The binder, a nanobody, covers a mostly helical surface of the bacterial large ribosomal subunit protein uL29, where charged and polar side chains surround a few hydrophobic ones. All structures and effects described here are computed rather than measured, and each effect reflects how a structure prediction model rates the interface.

Target sequence: MKRKELENFKTKPLPEVDKEVRLHEERLMNLKKDLVLGKVKNIREIRQIKKSLAQLLTIKRSRANTDK

Starting nanobody sequence: QVQLQESGGGLVQAGGSLRLSCAASERLSSFASMGWFRQGPGKEREFAAAIRWLGGSTYYADSVKGRFTISRDNDKNTVYLQMNSLKPDDTAVYYCAADGKYNGYISPRPEDYEYWGQGTQVTVSS

Predicted complex (target, then binder):
Amino acid sequence: MKRKELENFKTKPLPEVDKEVRLHEERLMNLKKDLVLGKVKNIREIRQIKKSLAQLLTIKRSRANTDK
Amino acid sequence: QVQLQESGGGLVQAGGSLRLSCAASERLSSFASMGWFRQGPGKEREFAAAIRWLGGSTYYADSVKGRFTISRDNDKNTVYLQMNSLKPDDTAVYYCAADGKYNGYISPRPEDYEYWGQGTQVTVSS
């Protein structure tokens, strides 16, 4: 995920961050399915999505600690 | 077999507003980005606006920045273009486009988009 996009999610409401996590998971599942079926060879995108998920989950954890 | 269908075009007076819709036959998660291009009379197709599926970043041509807003509705498989403060120069056929390939950015070039709608006419009278 690009730096500017990531910074934007640091200030978004937690439900918006949760929605973004779900969108990443959905696309990741679609790309993994296509890879198994031999349709698309997007290993770089799969790696980038996994990185973006980790970043979003870190933001979610940081926000949950603050919003207590 | 991806199908994109635009709607919402029409005739509007200068200063008015229109909202275009683009319904996709597949889930929007099948695309890396979606956007709008436009083609005025005797002109080449030009970039207007686009939105990334992941992250939701939006990008606008300078000629529409501040007047147009692109958004998406994941549940309806639909992308919208809200067009405000319309000018006669905005008169064009507006095309919805989608890119299924990953990239780190949105491209302003029409040739980088795999899927296209048939277009909807927007006419802005003075």

Numbering is sequential along each chain rather than by an antibody scheme. All replacements are in the binder, and each variant is compared with the template, the best design up to that point. In the starting template, CDR1 lies against target E26, R27 and N30, CDR2 extends from target E5 to L23 and R27, and CDR3 reaches target E45.

S29Y/L54I/D99N/G100K is predicted to destabilize the complex. In the template, S29 hydrogen-bonds to target E26 and N30, and L54 packs against target L23, H24, R27 and I49, while D99 and G100 make little or no contact. The variant has no reliable pose, and no single replacement can be blamed.

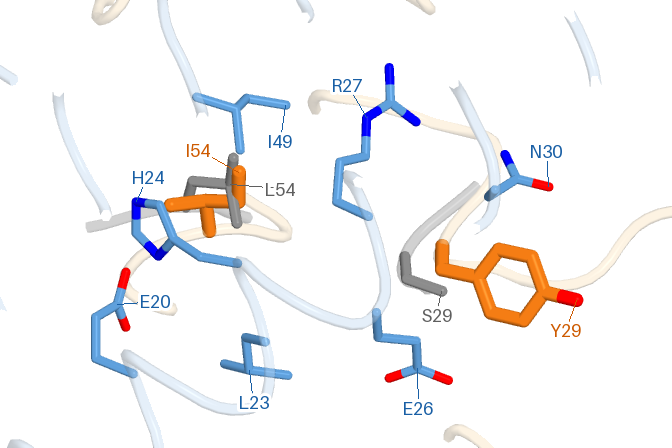
L54I and S29Y near target L23, H24, E26, R27 and N30, with old side chains in gray, new ones in orange and target residues in blue. Each close-up shows one of several predicted models, with close polar atoms joined by dashes; some don't hold up in repeat predictions, and the text doesn't count them.

G55S/S57T/G100K/Y105G also gives a predicted destabilization. Template G55 bonds to target E20 through its backbone, S57 hydrogen-bonds to target E5, and Y105 grazes target K2. Added bulk at 55 or 57 could disturb those bonds, but the model cannot place the variant with confidence.

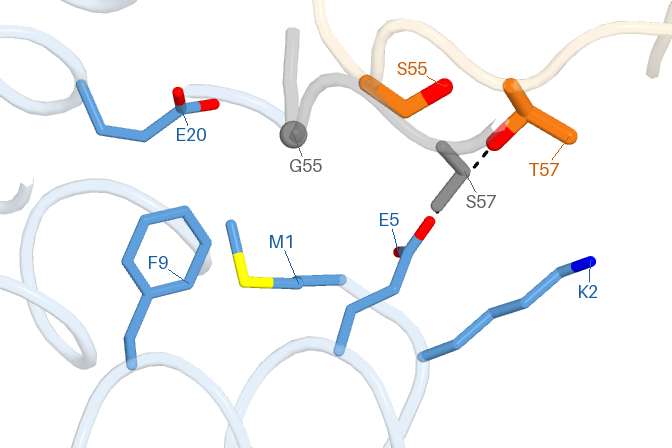
G55S and S57T with target K2, E5, F9 and E20.

L54H is predicted to destabilize the complex and leaves its pose uncertain. Leucine here rests on target L23, H24, R27 and I49, a patch that probably suits a flat, polar imidazole less well than an aliphatic group.

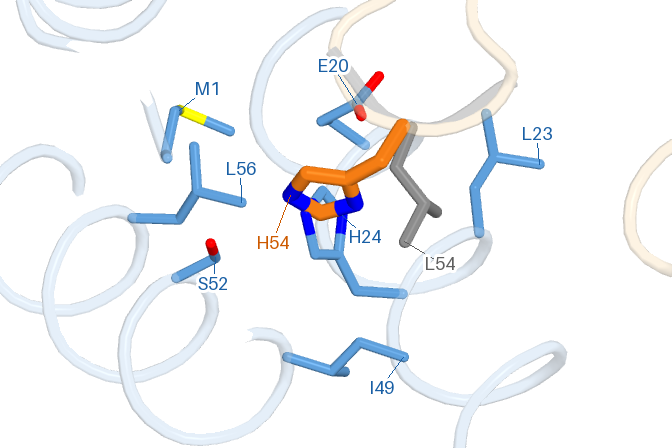
L54H, laid onto the template's pose, near target L23, H24 and I49.

A32Q leaves predicted stability essentially unchanged. The alanine, in CDR1, only brushes target R27, and the glutamine finds no consistent partner, so little is lost or gained.

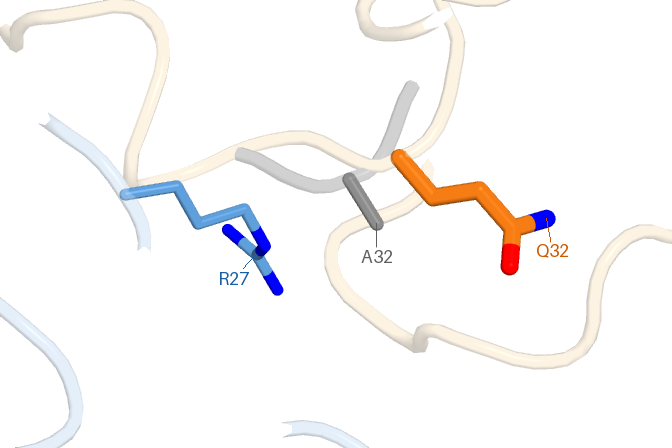
A32Q beside target R27.

With L54Q, the complex is predicted to be destabilized. Glutamine brings a polar amide to the site where leucine packs on target L23 and I49, and no dependable pose emerges. Together with the histidine result, this suggests that position 54 needs a nonpolar side chain.

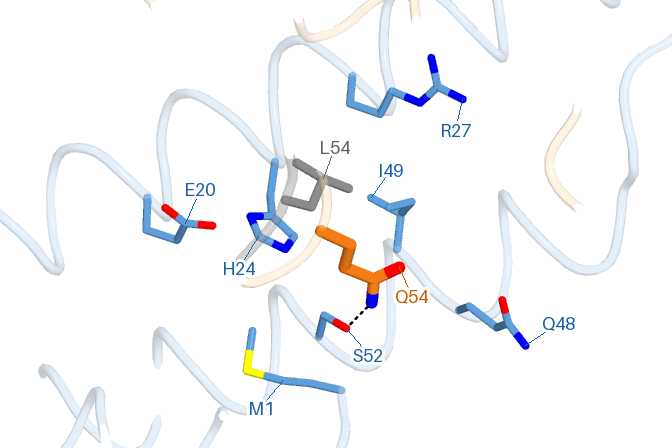
L54Q with target E20, H24, R27 and I49.

W53L is predicted to stabilize the complex strongly. The CDR2 tryptophan packs on target L23 and R27, whereas leucine only skims target E20 and L23. Elsewhere, S29 gains packing on target R27 and S57 a backbone hydrogen bond to target E5, while binder R52 loses its salt bridge to target E5 and approaches the like-charged target K2. These mixed changes do not readily explain so large a gain, although removing the bulky indole may let the loops settle better. This variant becomes the template.

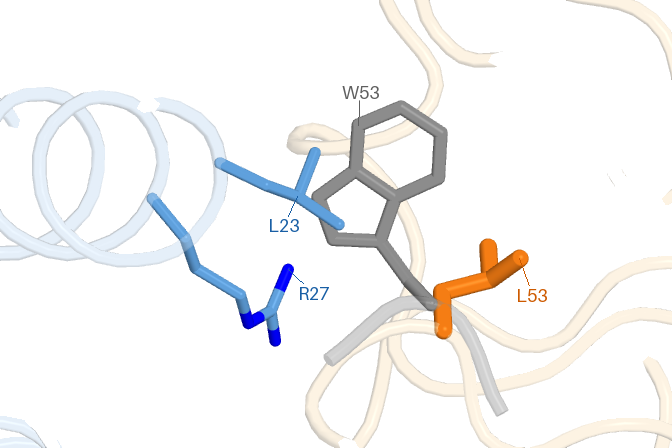
W53L with target L23 and R27.

For S30N, the prediction is a destabilized complex. The asparagine keeps the backbone hydrogen bond to target R27 and adds a bond to target N30, and binder R52 regains its salt bridge with target E5. The contacts do not account for the loss, and show that extra polar bonds need not improve a design.

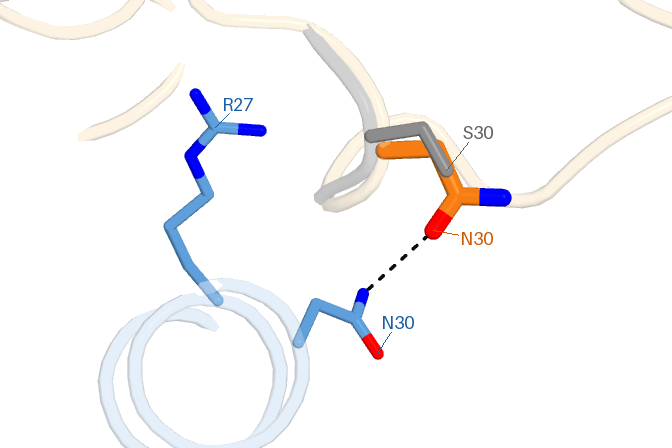
S30N with target R27 and N30.

S29Y/L53Y/L54V/K101G is predicted to stabilize the complex. Y29 gives up serine's hydrogen bond to target E26 but packs on target E26 and N30, keeping the backbone bond to target R27. Y53 packs on target L23 and R27 and now supplies a hydrogen bond to target E26. V54 retains target H24 and R27, and G101 lightly touches target R27, K41, N42 and E45, where lysine had no steady contact.

The pose shifts, removing the salt bridge from binder R27 to target E26, the backbone bond of S57, and the unfavorable approach of R52 to target K2. Tyrosine plausibly fits at 53 by combining a packing ring with a hydroxyl, but the gain belongs to the set, which is carried forward whole.

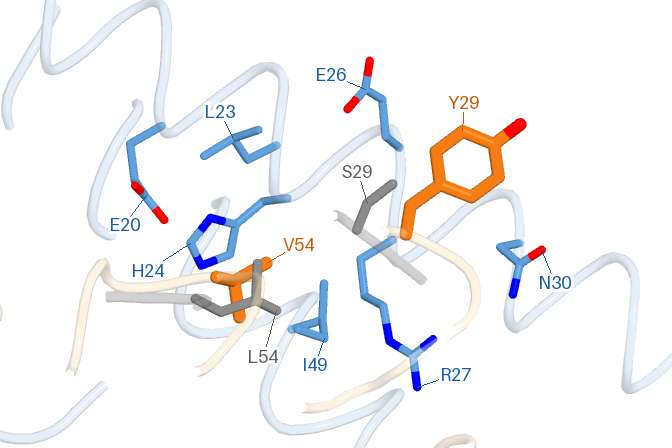
L54V and S29Y near target L23, H24, E26, R27 and N30.

Y29W/S30D/G55S/G100R produces a large predicted destabilization, with no well-defined pose. Template residues 29, 30 and 55 all make backbone hydrogen bonds, to target R27 or E20. An aspartate near target E26, or an arginine near target R27, could cause repulsion, but their effects cannot be separated.

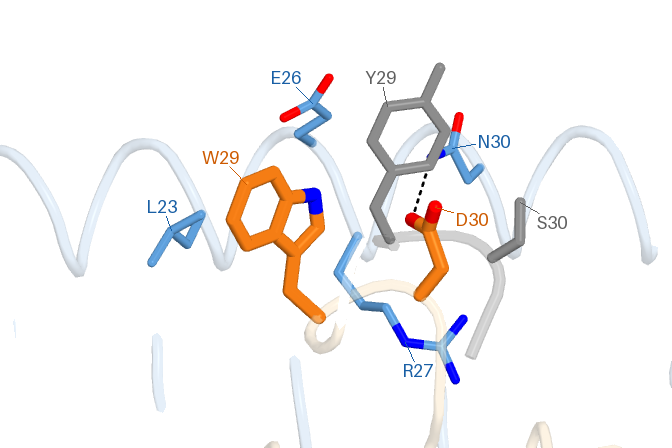
Y29W and S30D with target L23, E26, R27 and N30.

G101H is about neutral for predicted stability. Glycine's light contacts with target R27, K41, N42 and E45 disappear and histidine forms no lasting ones, suggesting that they contribute little.

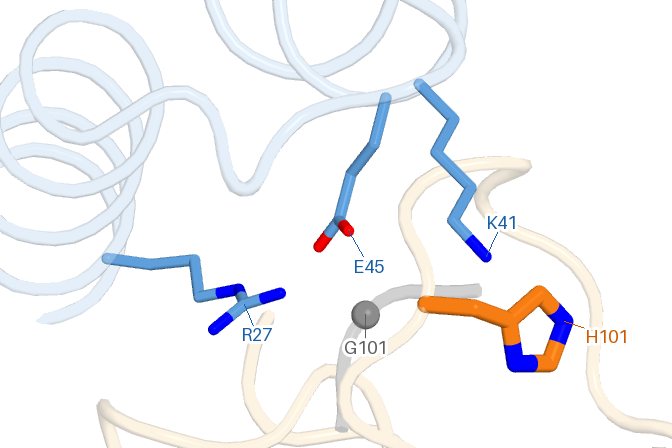
G101H near target R27, K41 and E45.

Y29L is predicted to destabilize the complex. Leucine preserves the backbone bond to target R27 and the packing on target N30, but no longer packs on target E26. The broader tyrosine ring appears to cover this stretch of helix better.

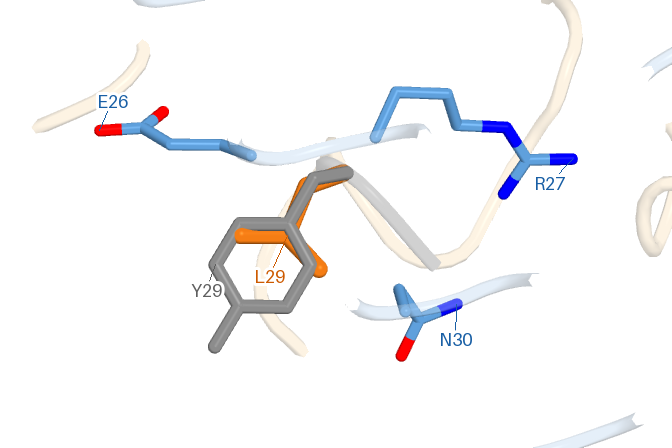
Y29L with target E26, R27 and N30.

G104I is predicted to stabilize the complex. The CDR3 glycine barely reaches target Q48, whereas isoleucine packs on target R44, E45 and Q48. Although polar at their tips, these side chains have methylene groups that a hydrophobic residue can cover, which probably underlies the gain. In addition, Y102 gains packing on target K41 and a backbone hydrogen bond to target N42, and V54 reaches target L23. The template now includes I104.

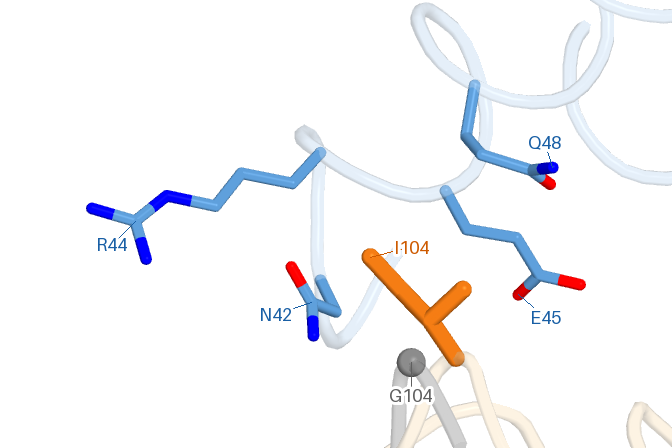
G104I with target N42, R44, E45 and Q48.

Y53R is predicted to destabilize the complex severely. Tyrosine packs on target L23 and R27 and hydrogen-bonds to target E26, while the arginine variant has no trustworthy pose. Arginine could in principle pair with target E26, but it lacks the ring and would bring positive charge close to target R27.

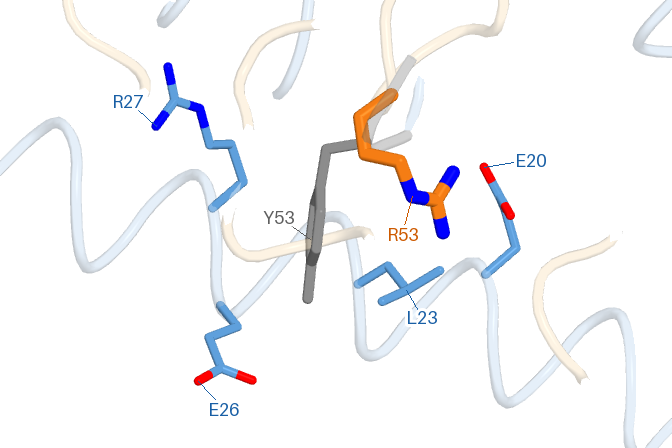
Y53R with target E20, L23, E26 and R27.

Y115W has no appreciable effect on predicted stability. Neither aromatic residue holds a steady contact with the target from this end of CDR3.

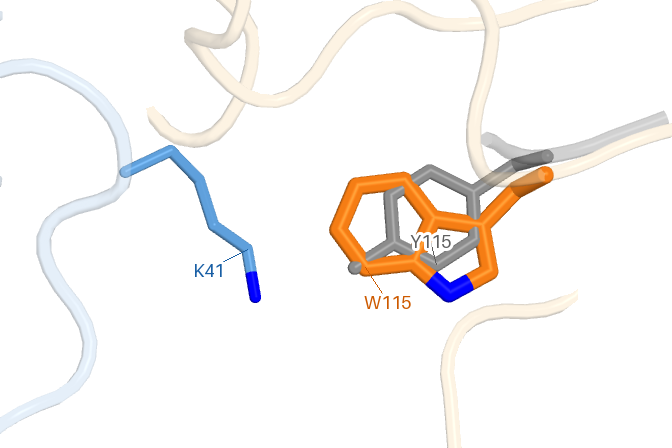
Y115W and target K41.

With Y53L, the predicted result is strong destabilization, and the pose becomes unreliable. Leucine cannot make tyrosine's hydrogen bond to target E26 and offers no ring to target L23 and R27. Yet the same residue is a large predicted improvement over tryptophan in the starting design. The preference at 53 therefore seems to depend on context, with the shifted pose and altered neighbors relying on tyrosine.

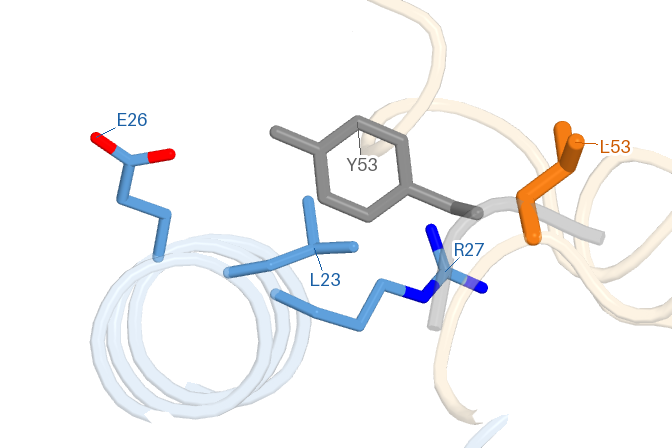
Y53L with target L23, E26 and R27.

Y29S/F31A/G55Y/Y105F is predicted to destabilize the complex greatly. It removes the ring that packs on target E26 and N30, trims F31 at the edge of target R27, adds bulk where G55 meets target E20, and takes the hydroxyl from Y105, which now packs on target K2. With no secure pose, the cause remains unresolved.

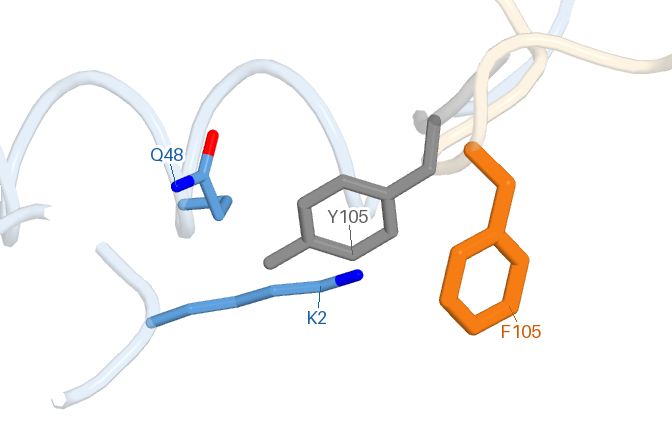
Y105F, laid onto the template's pose, with target K2 and Q48.

V54I gives a predicted destabilization. Isoleucine keeps valine's packing on target H24 and R27 but exchanges target L23 for I49. Because the side chains differ by only a methylene group, shape seems to matter here as well as hydrophobicity.

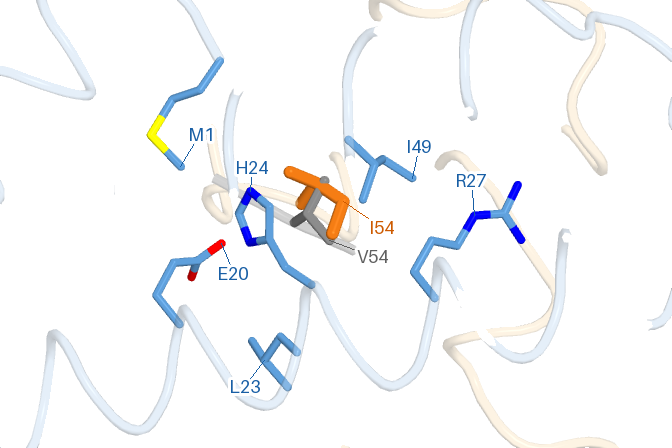
V54I with target L23, H24, R27 and I49.

The best design overall is the template established by G104I. It differs from the start by S29Y/W53Y/L54V/K101G/G104I, has a confidently modelled interface, and is predicted to form a far more stable complex.

Final nanobody sequence: QVQLQESGGGLVQAGGSLRLSCAASERLYSFASMGWFRQGPGKEREFAAAIRYVGGSTYYADSVKGRFTISRDNDKNTVYLQMNSLKPDDTAVYYCAADGGYNIYISPRPEDYEYWGQGTQVTVSS

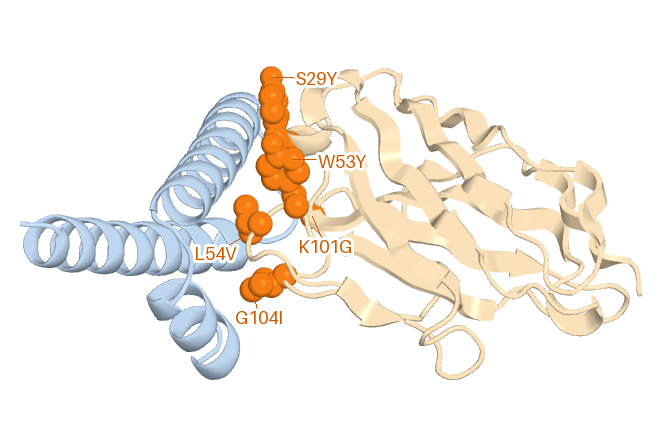
The whole final complex, with the target in pale blue, the binder in pale orange and side chains that differ from the start as orange spheres.

The predictions favor a binder that covers the target helix from E20 to N30 with closely fitted side chains. In the final pose, this means tyrosine at 53 to pack on target L23 and R27 and bond to target E26, valine at 54 against target L23, H24 and R27, and tyrosine at 29 across target E26 and N30. Backbone hydrogen bonds run from binder residues 29, 30 and 100 to target R27, and from G55 to target E20. On the second patch, the predictions favor a hydrophobic residue such as isoleucine at 104 against target R44, E45 and Q48. Binder Y102 and E114 also engage target K41, while R52, S57 and Y105 reach target Q48, E5 and K2, respectively, although none of these is tested alone.

The predictions disfavor polar residues at 54 and asparagine at 30 and, in the final pose, isoleucine at 54, leucine at 29, and arginine or leucine at 53. Every variant that enlarges G55 or puts a positive charge at 100 is also predicted to be less stable, but always alongside other replacements, so keeping those glycines is only a precaution. The single replacements at 32, 101 and 115 make little predicted difference.